# Mutating a minibinder against a bacterial nucleotidyltransferase domain protein

The target is a bacterial nucleotidyltransferase domain protein.

Target sequence: MNRLEELNQELSRILDVLVNSYHPEKIILFGSLVNGHVHAFSDIDLIVVKESDKNFYERLEEVVLLTMPNVGTDILVYTPDEFEVIKGRLFFEKEVLEKGKVIYSVH

Starting binder sequence: SEELEKAVKDFEDFLENFPKLIVRVLGKVVERHKASGSTDLGELRKNLRKAFRSLMPIYDTVTLFDVAYIPEIIERLKQ

The predicted pose of the binder on its target:
């Protein structure tokens, strides 16, 4: 199995876990998997939008323990309010909003 | 500037809290292993490695979200 196939298979597993057990509002894929520049050390990079009373670090802890990824995987969880704020950060706008792909949304 | 101060503060907060996050996650992996009744140390090491490898990319991404903004601000302040 090549690296692209490995990453896509793992992405599908992680999405199933998040959708069925975490119930996010939105998931955005960004980084090398979206850009098609996949190499041996490429990671899965996800932004998850989820209403939560937990802080940023508690949400990261929760999703790592829930998904236990088999490949390098970056899952960041923002509340809807936090998501509106981080949209103003240049790197986030360019890499996530402009280049990223919404791969799940409840709306 | 206010934008620069916020970015620096966010990154300082991350530096303080991210190591604590690592410790908490690895600790919970150990607790789950104990709670399962397993004595398989190979499986424990595998799960610890998975958790650790899933935390390291977060460092790079958050650093870019917080810190990459700063060089652009610095260049603007020069001109």

All the structures and binding outcomes here come from computation, and none has been measured.

1. The first mutant is R49E, which reverses a charge on the binder's second helix, where the arginine makes no lasting contact with the target. The mutation is predicted to boost binding, and this mutant becomes the parent, the design on which further mutations are built and judged. The glutamate has no steady partner either. Elsewhere, binder K50 now touches target P69 and binder E72 hydrogen-bonds to the backbone of target L90, while binder D10 loses its salt bridge to target R89 and binder F65 leaves target V96. The benefit is presumably indirect, and the contacts do not establish its cause.

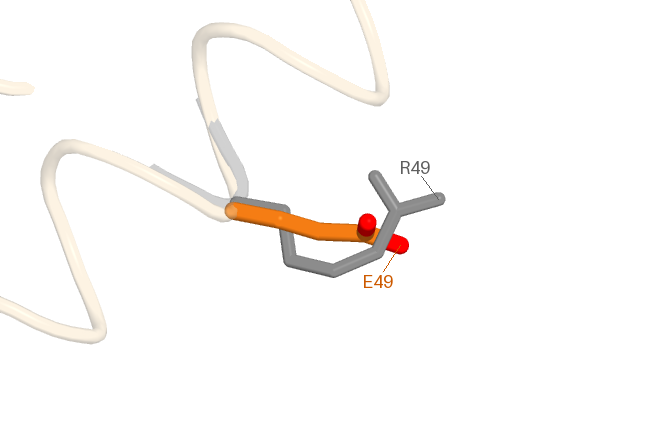
R49E, with the old side chain in gray and the new in orange; target residues are blue in close-ups, but none is near enough to appear here. The close-ups each come from a single predicted structure, whose polar contacts are dashed; the discussion ignores those that don't recur across predictions.

2. V29F enlarges a hydrophobic residue on the binder's first helix, where valine rests against target M68. Computed binding goes down sharply. The phenylalanine still reaches M68, but binder R32 loses its backbone hydrogen bond and packing with target L65, and binder S54 parts from target V64. The ring is probably too bulky for this spot and holds the neighboring surfaces apart.

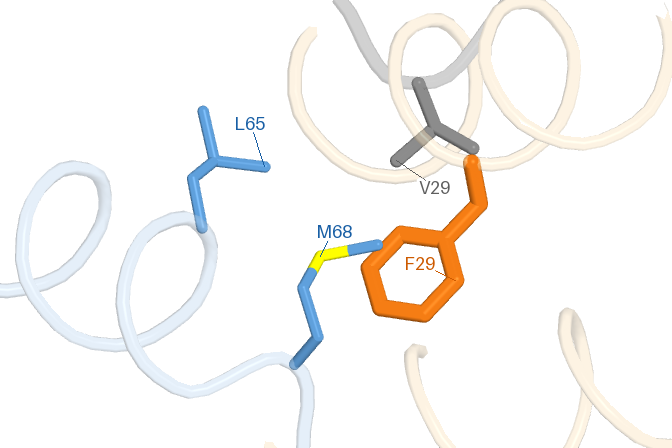
V29F beside target L65 and M68.

3. In the parent, Y69 on the second helix lies against target R89, and Y69L trades its ring for a smaller aliphatic side chain. This mutant ranks lower. Leucine finds no consistent partner, and R89 instead pairs with binder D10 while sitting near the like charge of binder K6. A flat aromatic ring is a good surface for an arginine to lie on, so losing the tyrosine's particular fit is a plausible cost.

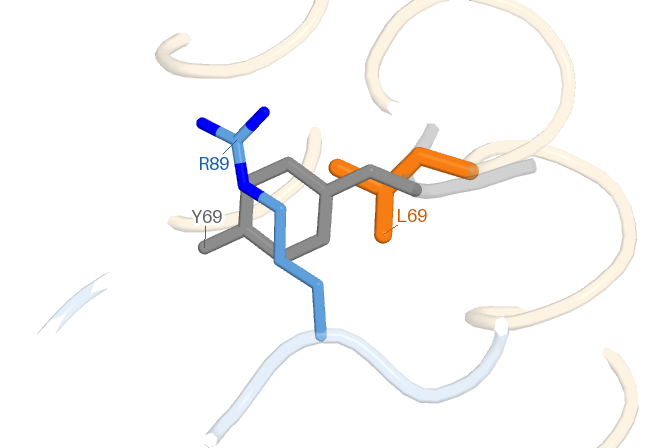
Y69L with target R89.

4. Y69W replaces the same tyrosine, the neighbor of target R89, with a larger ring system. By the model, the mutant is less likely to bind than the parent. Tryptophan keeps the R89 contact and adds target L90, but binder E72 loses its hydrogen bond to the L90 backbone. The extra surface may come at the expense of that polar contact, and being aromatic is evidently not enough here.

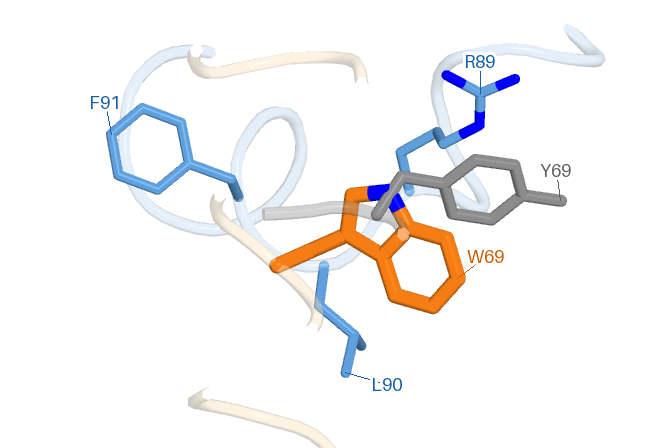
Y69W alongside target R89, L90 and F91.

5. R32L removes a first-helix arginine that leans on target L65 and hydrogen-bonds to its backbone. Computed binding is essentially unchanged, and the parent keeps R32. The leucine makes no stable contact, binder V29 loses touch with target M68, and binder F65 regains target V96. The arginine's interactions therefore seem dispensable, which suggests that their loss alone does not account for the V29F result.

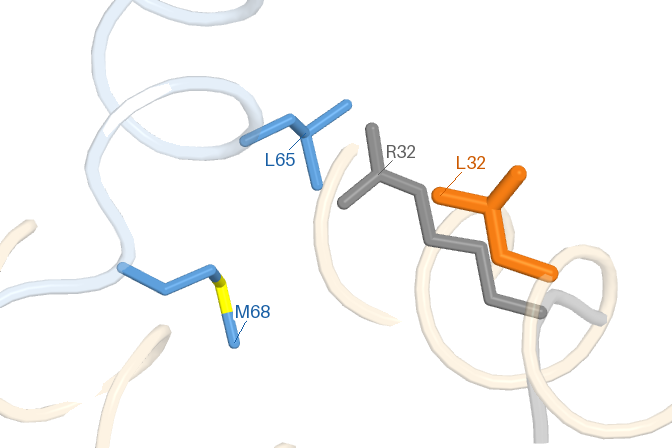
R32L near target L65 and M68.

6. T61, in the middle of the binder's second helix, nestles among target F30, D74 and L76 and hydrogen-bonds to D74. T61R puts a long, positive side chain there. The mutant ranks far lower than the parent. Arginine forms salt bridges with target D45 and D74 and still touches F30 and L76, but binder K50, P57 and V62 lose their contacts with target P69, T73 and L76, respectively. Although some new contacts appear elsewhere, it seems that this parent cannot fit the arginine without unseating part of the helix.

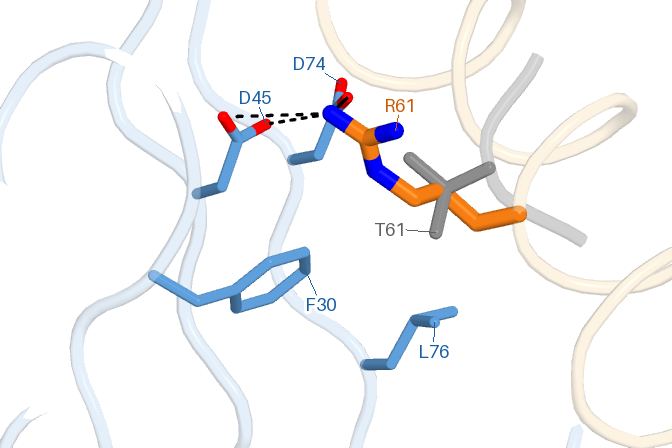
T61R among target F30, D45, D74 and L76.

7. T61H puts an imidazole ring in place of that threonine, with its hydrogen bond to target D74 and its contacts with F30 and L76. This is predicted to diminish binding greatly. Histidine preserves the hydrogen bond and the F30 contact but gives up L76, and binder K50, P57 and V62 suffer the same losses as with arginine. The shared pattern points to a problem of bulk in this parent more than one of charge.

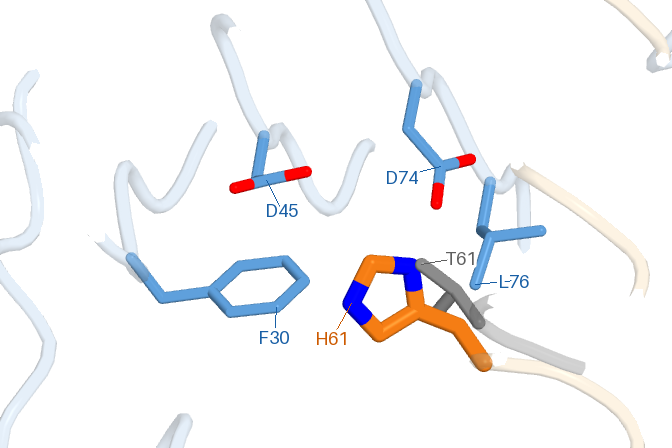
T61H among target F30, D45, D74 and L76.

8. E72R reverses a charge late in the second helix, where the glutamate touches target L90 and hydrogen-bonds to its backbone. The mutant is inferior by the score. Arginine stays against L90, but the hydrogen bond is gone, as is the contact between binder K50 and target P69. A carboxylate can accept a hydrogen bond from a backbone NH and an arginine side chain cannot, which may explain the difference.

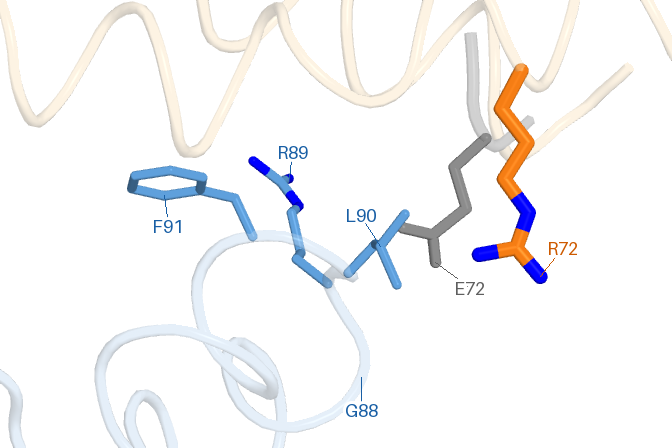
E72R by the target stretch G88, R89, L90 and F91.

9. K50R is a conservative swap on the second helix, where lysine contacts target M68 and P69 and hydrogen-bonds to N70. It ranks about level with the parent and is not carried forward. Arginine retains the M68 contact and the N70 bond and adds a hydrogen bond to the M68 backbone, but it leaves P69 and approaches the positive charge of target R13. The gain and the penalties may roughly cancel.

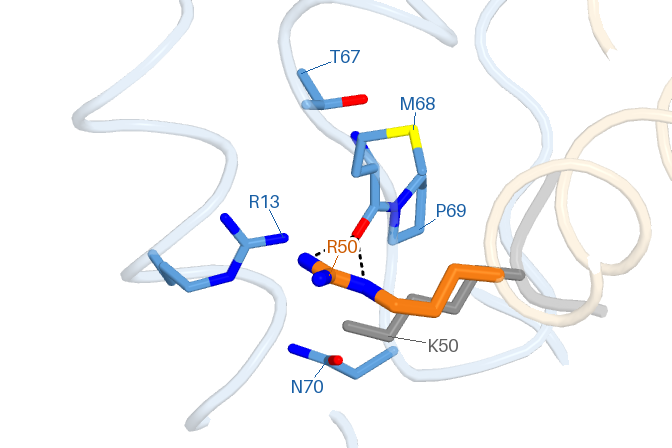
K50R with target R13, T67, M68, P69 and N70.

10. A68P places proline in the second helix, at an alanine that sits against target F91. The model finds this mutant much less likely to bind. Proline still touches F91, yet farther along the helix binder K50, P57 and V62 come away from target P69, T73 and L76. Proline lacks the backbone NH needed for helical hydrogen bonding, so a distortion of the helix is the likely cause.

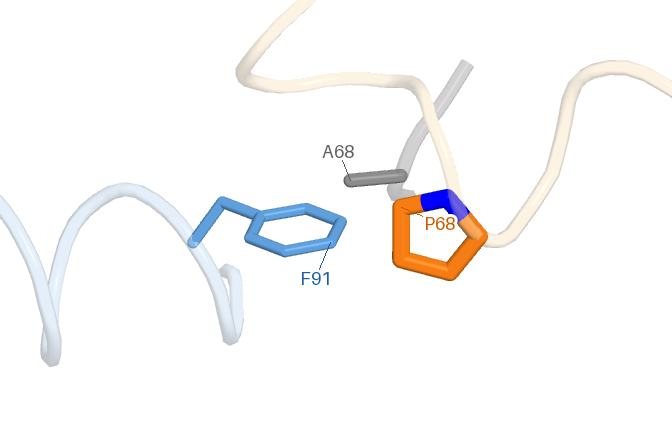
A68P next to target F91.

11. Y69E offers target R89 a negative charge in place of the tyrosine ring that lies against it. Computed binding goes down. The glutamate touches R89 without forming a salt bridge and hydrogen-bonds to the backbone of target L90, while binder E72 loses its own bond to that backbone. Of the residues tried at binder position 69, only tyrosine keeps both the R89 contact and the E72 bond, which may be why it is preferred.

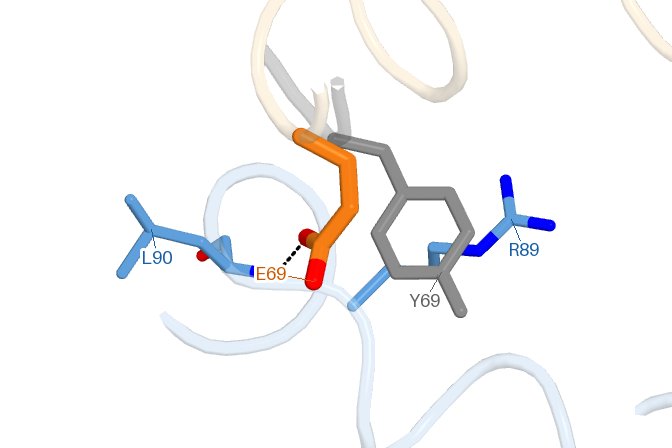
Y69E with target R89 and L90.

12. E72W substitutes a large aromatic group for the glutamate that contacts target L90 and bonds to its backbone. The mutation is predicted to diminish binding. Tryptophan settles on nothing in the target, and added contacts from binder F65 to target I86 and V96 do not make up for it. As with E72R, the missing backbone hydrogen bond is a reasonable suspect.

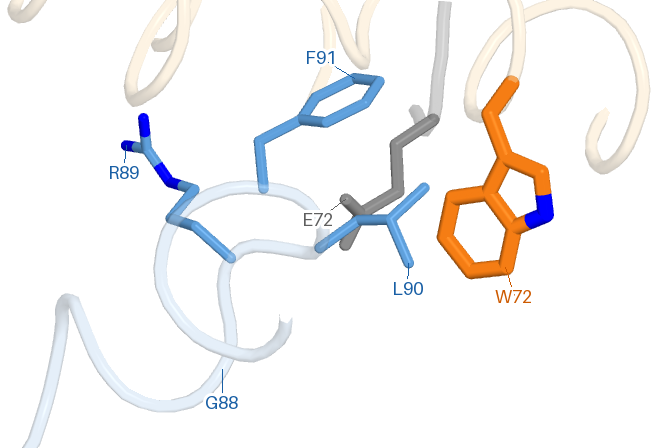
E72W near target G88, R89, L90 and F91.

13. N17D converts a first-helix asparagine, which rests on target Y57, into an acid of similar shape. Computed binding hardly moves, so the parent stays as it is. Aspartate holds the same Y57 contact, while binder F65 gains target V96 and binder K50 loses target P69. The contact with Y57 apparently does not depend on a neutral amide.

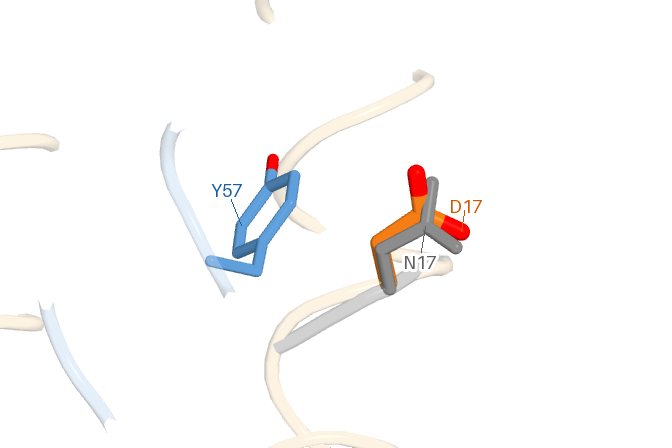
N17D beside target Y57.

14. P57L replaces a proline within the binder's second helix, where it meets target D43, G72, T73 and D74. The mutant ranks far higher and becomes the new parent, carrying both R49E and P57L. Leucine touches the same target residues, and the new contacts arise nearby: binder A51 meets target M68, binder R53 reaches target G72, and binder S54 hydrogen-bonds to the backbone of target T73. Binder K50 does lose target P69. Restoring a backbone NH probably lets the helix form more regularly and lie closer along the target's loop and strand, though the larger side chain may also contribute.

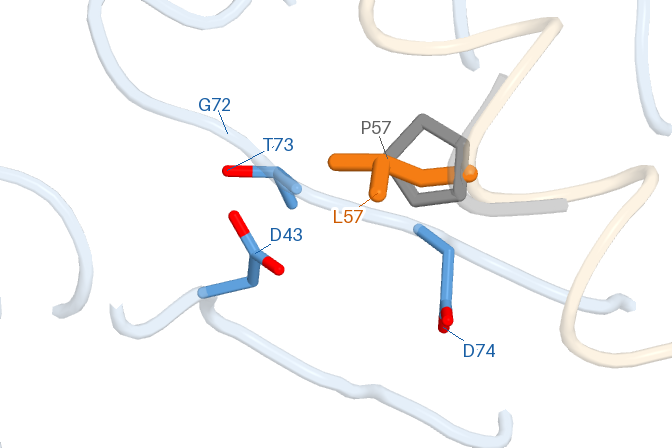
P57L against target D43, G72, T73 and D74.

15. On the new parent, N17Q lengthens by a methylene the first-helix amide that touches target Y57. The mutant is neither superior nor inferior by the score, and N17 is retained. Glutamine contacts Y57 as before, and no other contact changes. Together with N17D, this suggests that the position tolerates modest changes in length or charge.

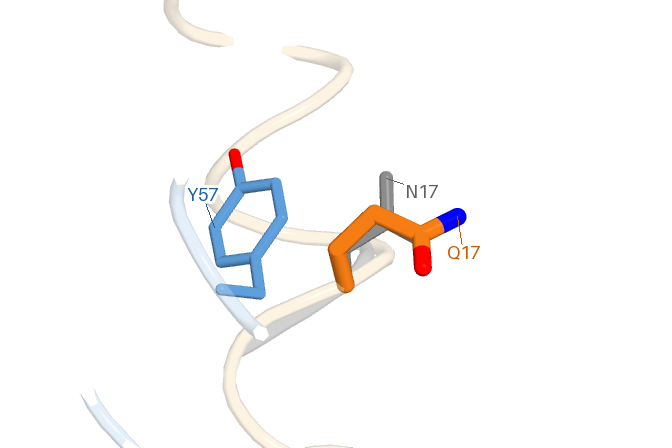
N17Q beside target Y57.

16. R45A trims a second-helix arginine that has no regular contact with the target. By the model, the mutant is about as likely to bind as the parent, and it is not adopted. Alanine is also out of contact, and the interface stays the same. Removing a positive charge away from the interface thus does not seem to help in itself, which cautions against reading R49E as a general rule about charge.

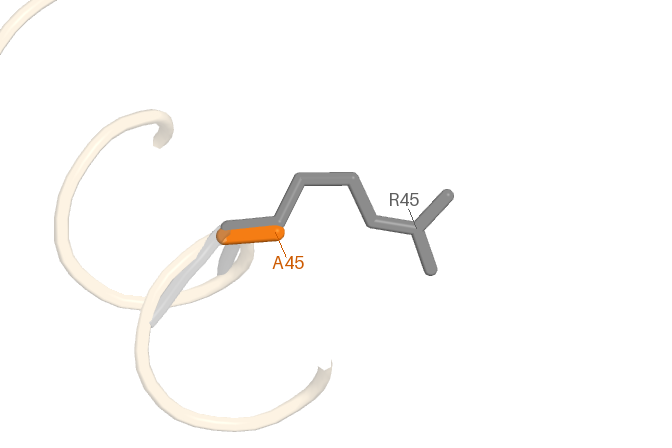
R45A, with no target residue close enough to be drawn.

17. T61R is now made on the parent containing L57, in which the threonine hydrogen-bonds to target D74 and touches L76. Computed binding stays about the same, and the parent keeps T61. Arginine again bridges to target D45 and D74 and contacts F30 and L76. This time binder positions 57 and 62 hold on to target T73 and L76, although binder F65 loses target I47. The two parents differ only by P57L, so the helix with leucine appears able to absorb a mutation that is very costly with proline. Even then, the salt bridges bring no predicted gain.

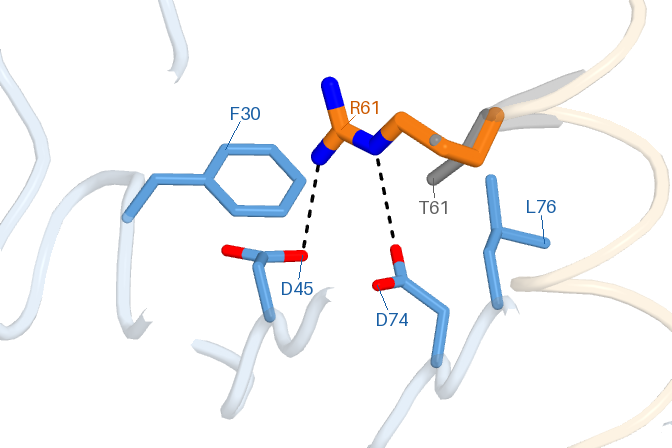
T61R in the parent carrying L57, with target F30, D45, D74 and L76.

The best design overall is mutant 14, which combines R49E and P57L. It ranks far higher than the starting binder, and its interface is predicted with confidence.

Final sequence: SEELEKAVKDFEDFLENFPKLIVRVLGKVVERHKASGSTDLGELRKNLEKAFRSLMLIYDTVTLFDVAYIPEIIERLKQ

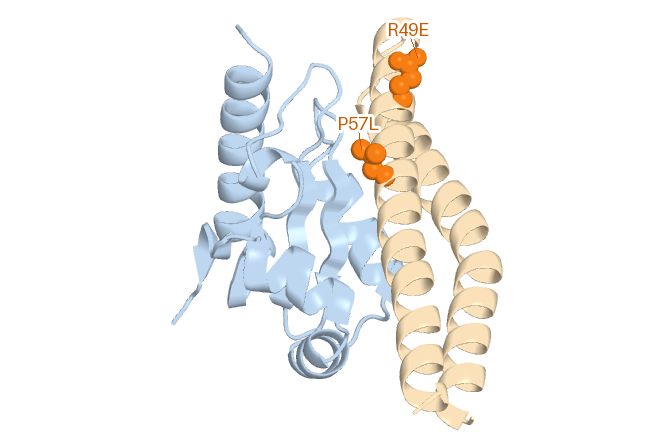
The whole final complex, with the target in pale blue, the binder in pale orange, and the side chains introduced by R49E and P57L as orange spheres.

Above all, the predictions favor a second helix that lies closely along the target from M68 to L76 and continues to R89, L90 and F91. Leucine is much preferred to proline at binder position 57, and alanine to proline at 68. Binder I58, V62, L64 and F65 supply the hydrophobic contacts, with F65 surrounded by target F30, I47, L76, I86, F91, F92 and V96. On the first helix, binder F14, L21 and V25 cover the patch around target Y57, L60 and L65, while binder R24 and K28 pair with target E61. The roles of these unmutated residues rest on the modelled structure alone.

Among the other positions tested, the predictions favor a compact hydrophobic residue at 29 against target M68, tyrosine at 69 against target R89, and glutamate at 72 to bond with the backbone of target L90 and F91. A small hydrogen-bonding threonine at 61 suffices for target D74, and glutamate is preferred to arginine at 49 for reasons the contacts leave open. Binder positions 17, 32, 45 and 50 tolerate the mutations tried. The things to avoid, by the model, are proline within the binding helix, a bulky ring at 29, a large residue at 61 while P57 remains, and new contacts that displace existing packing or the E72 backbone bond.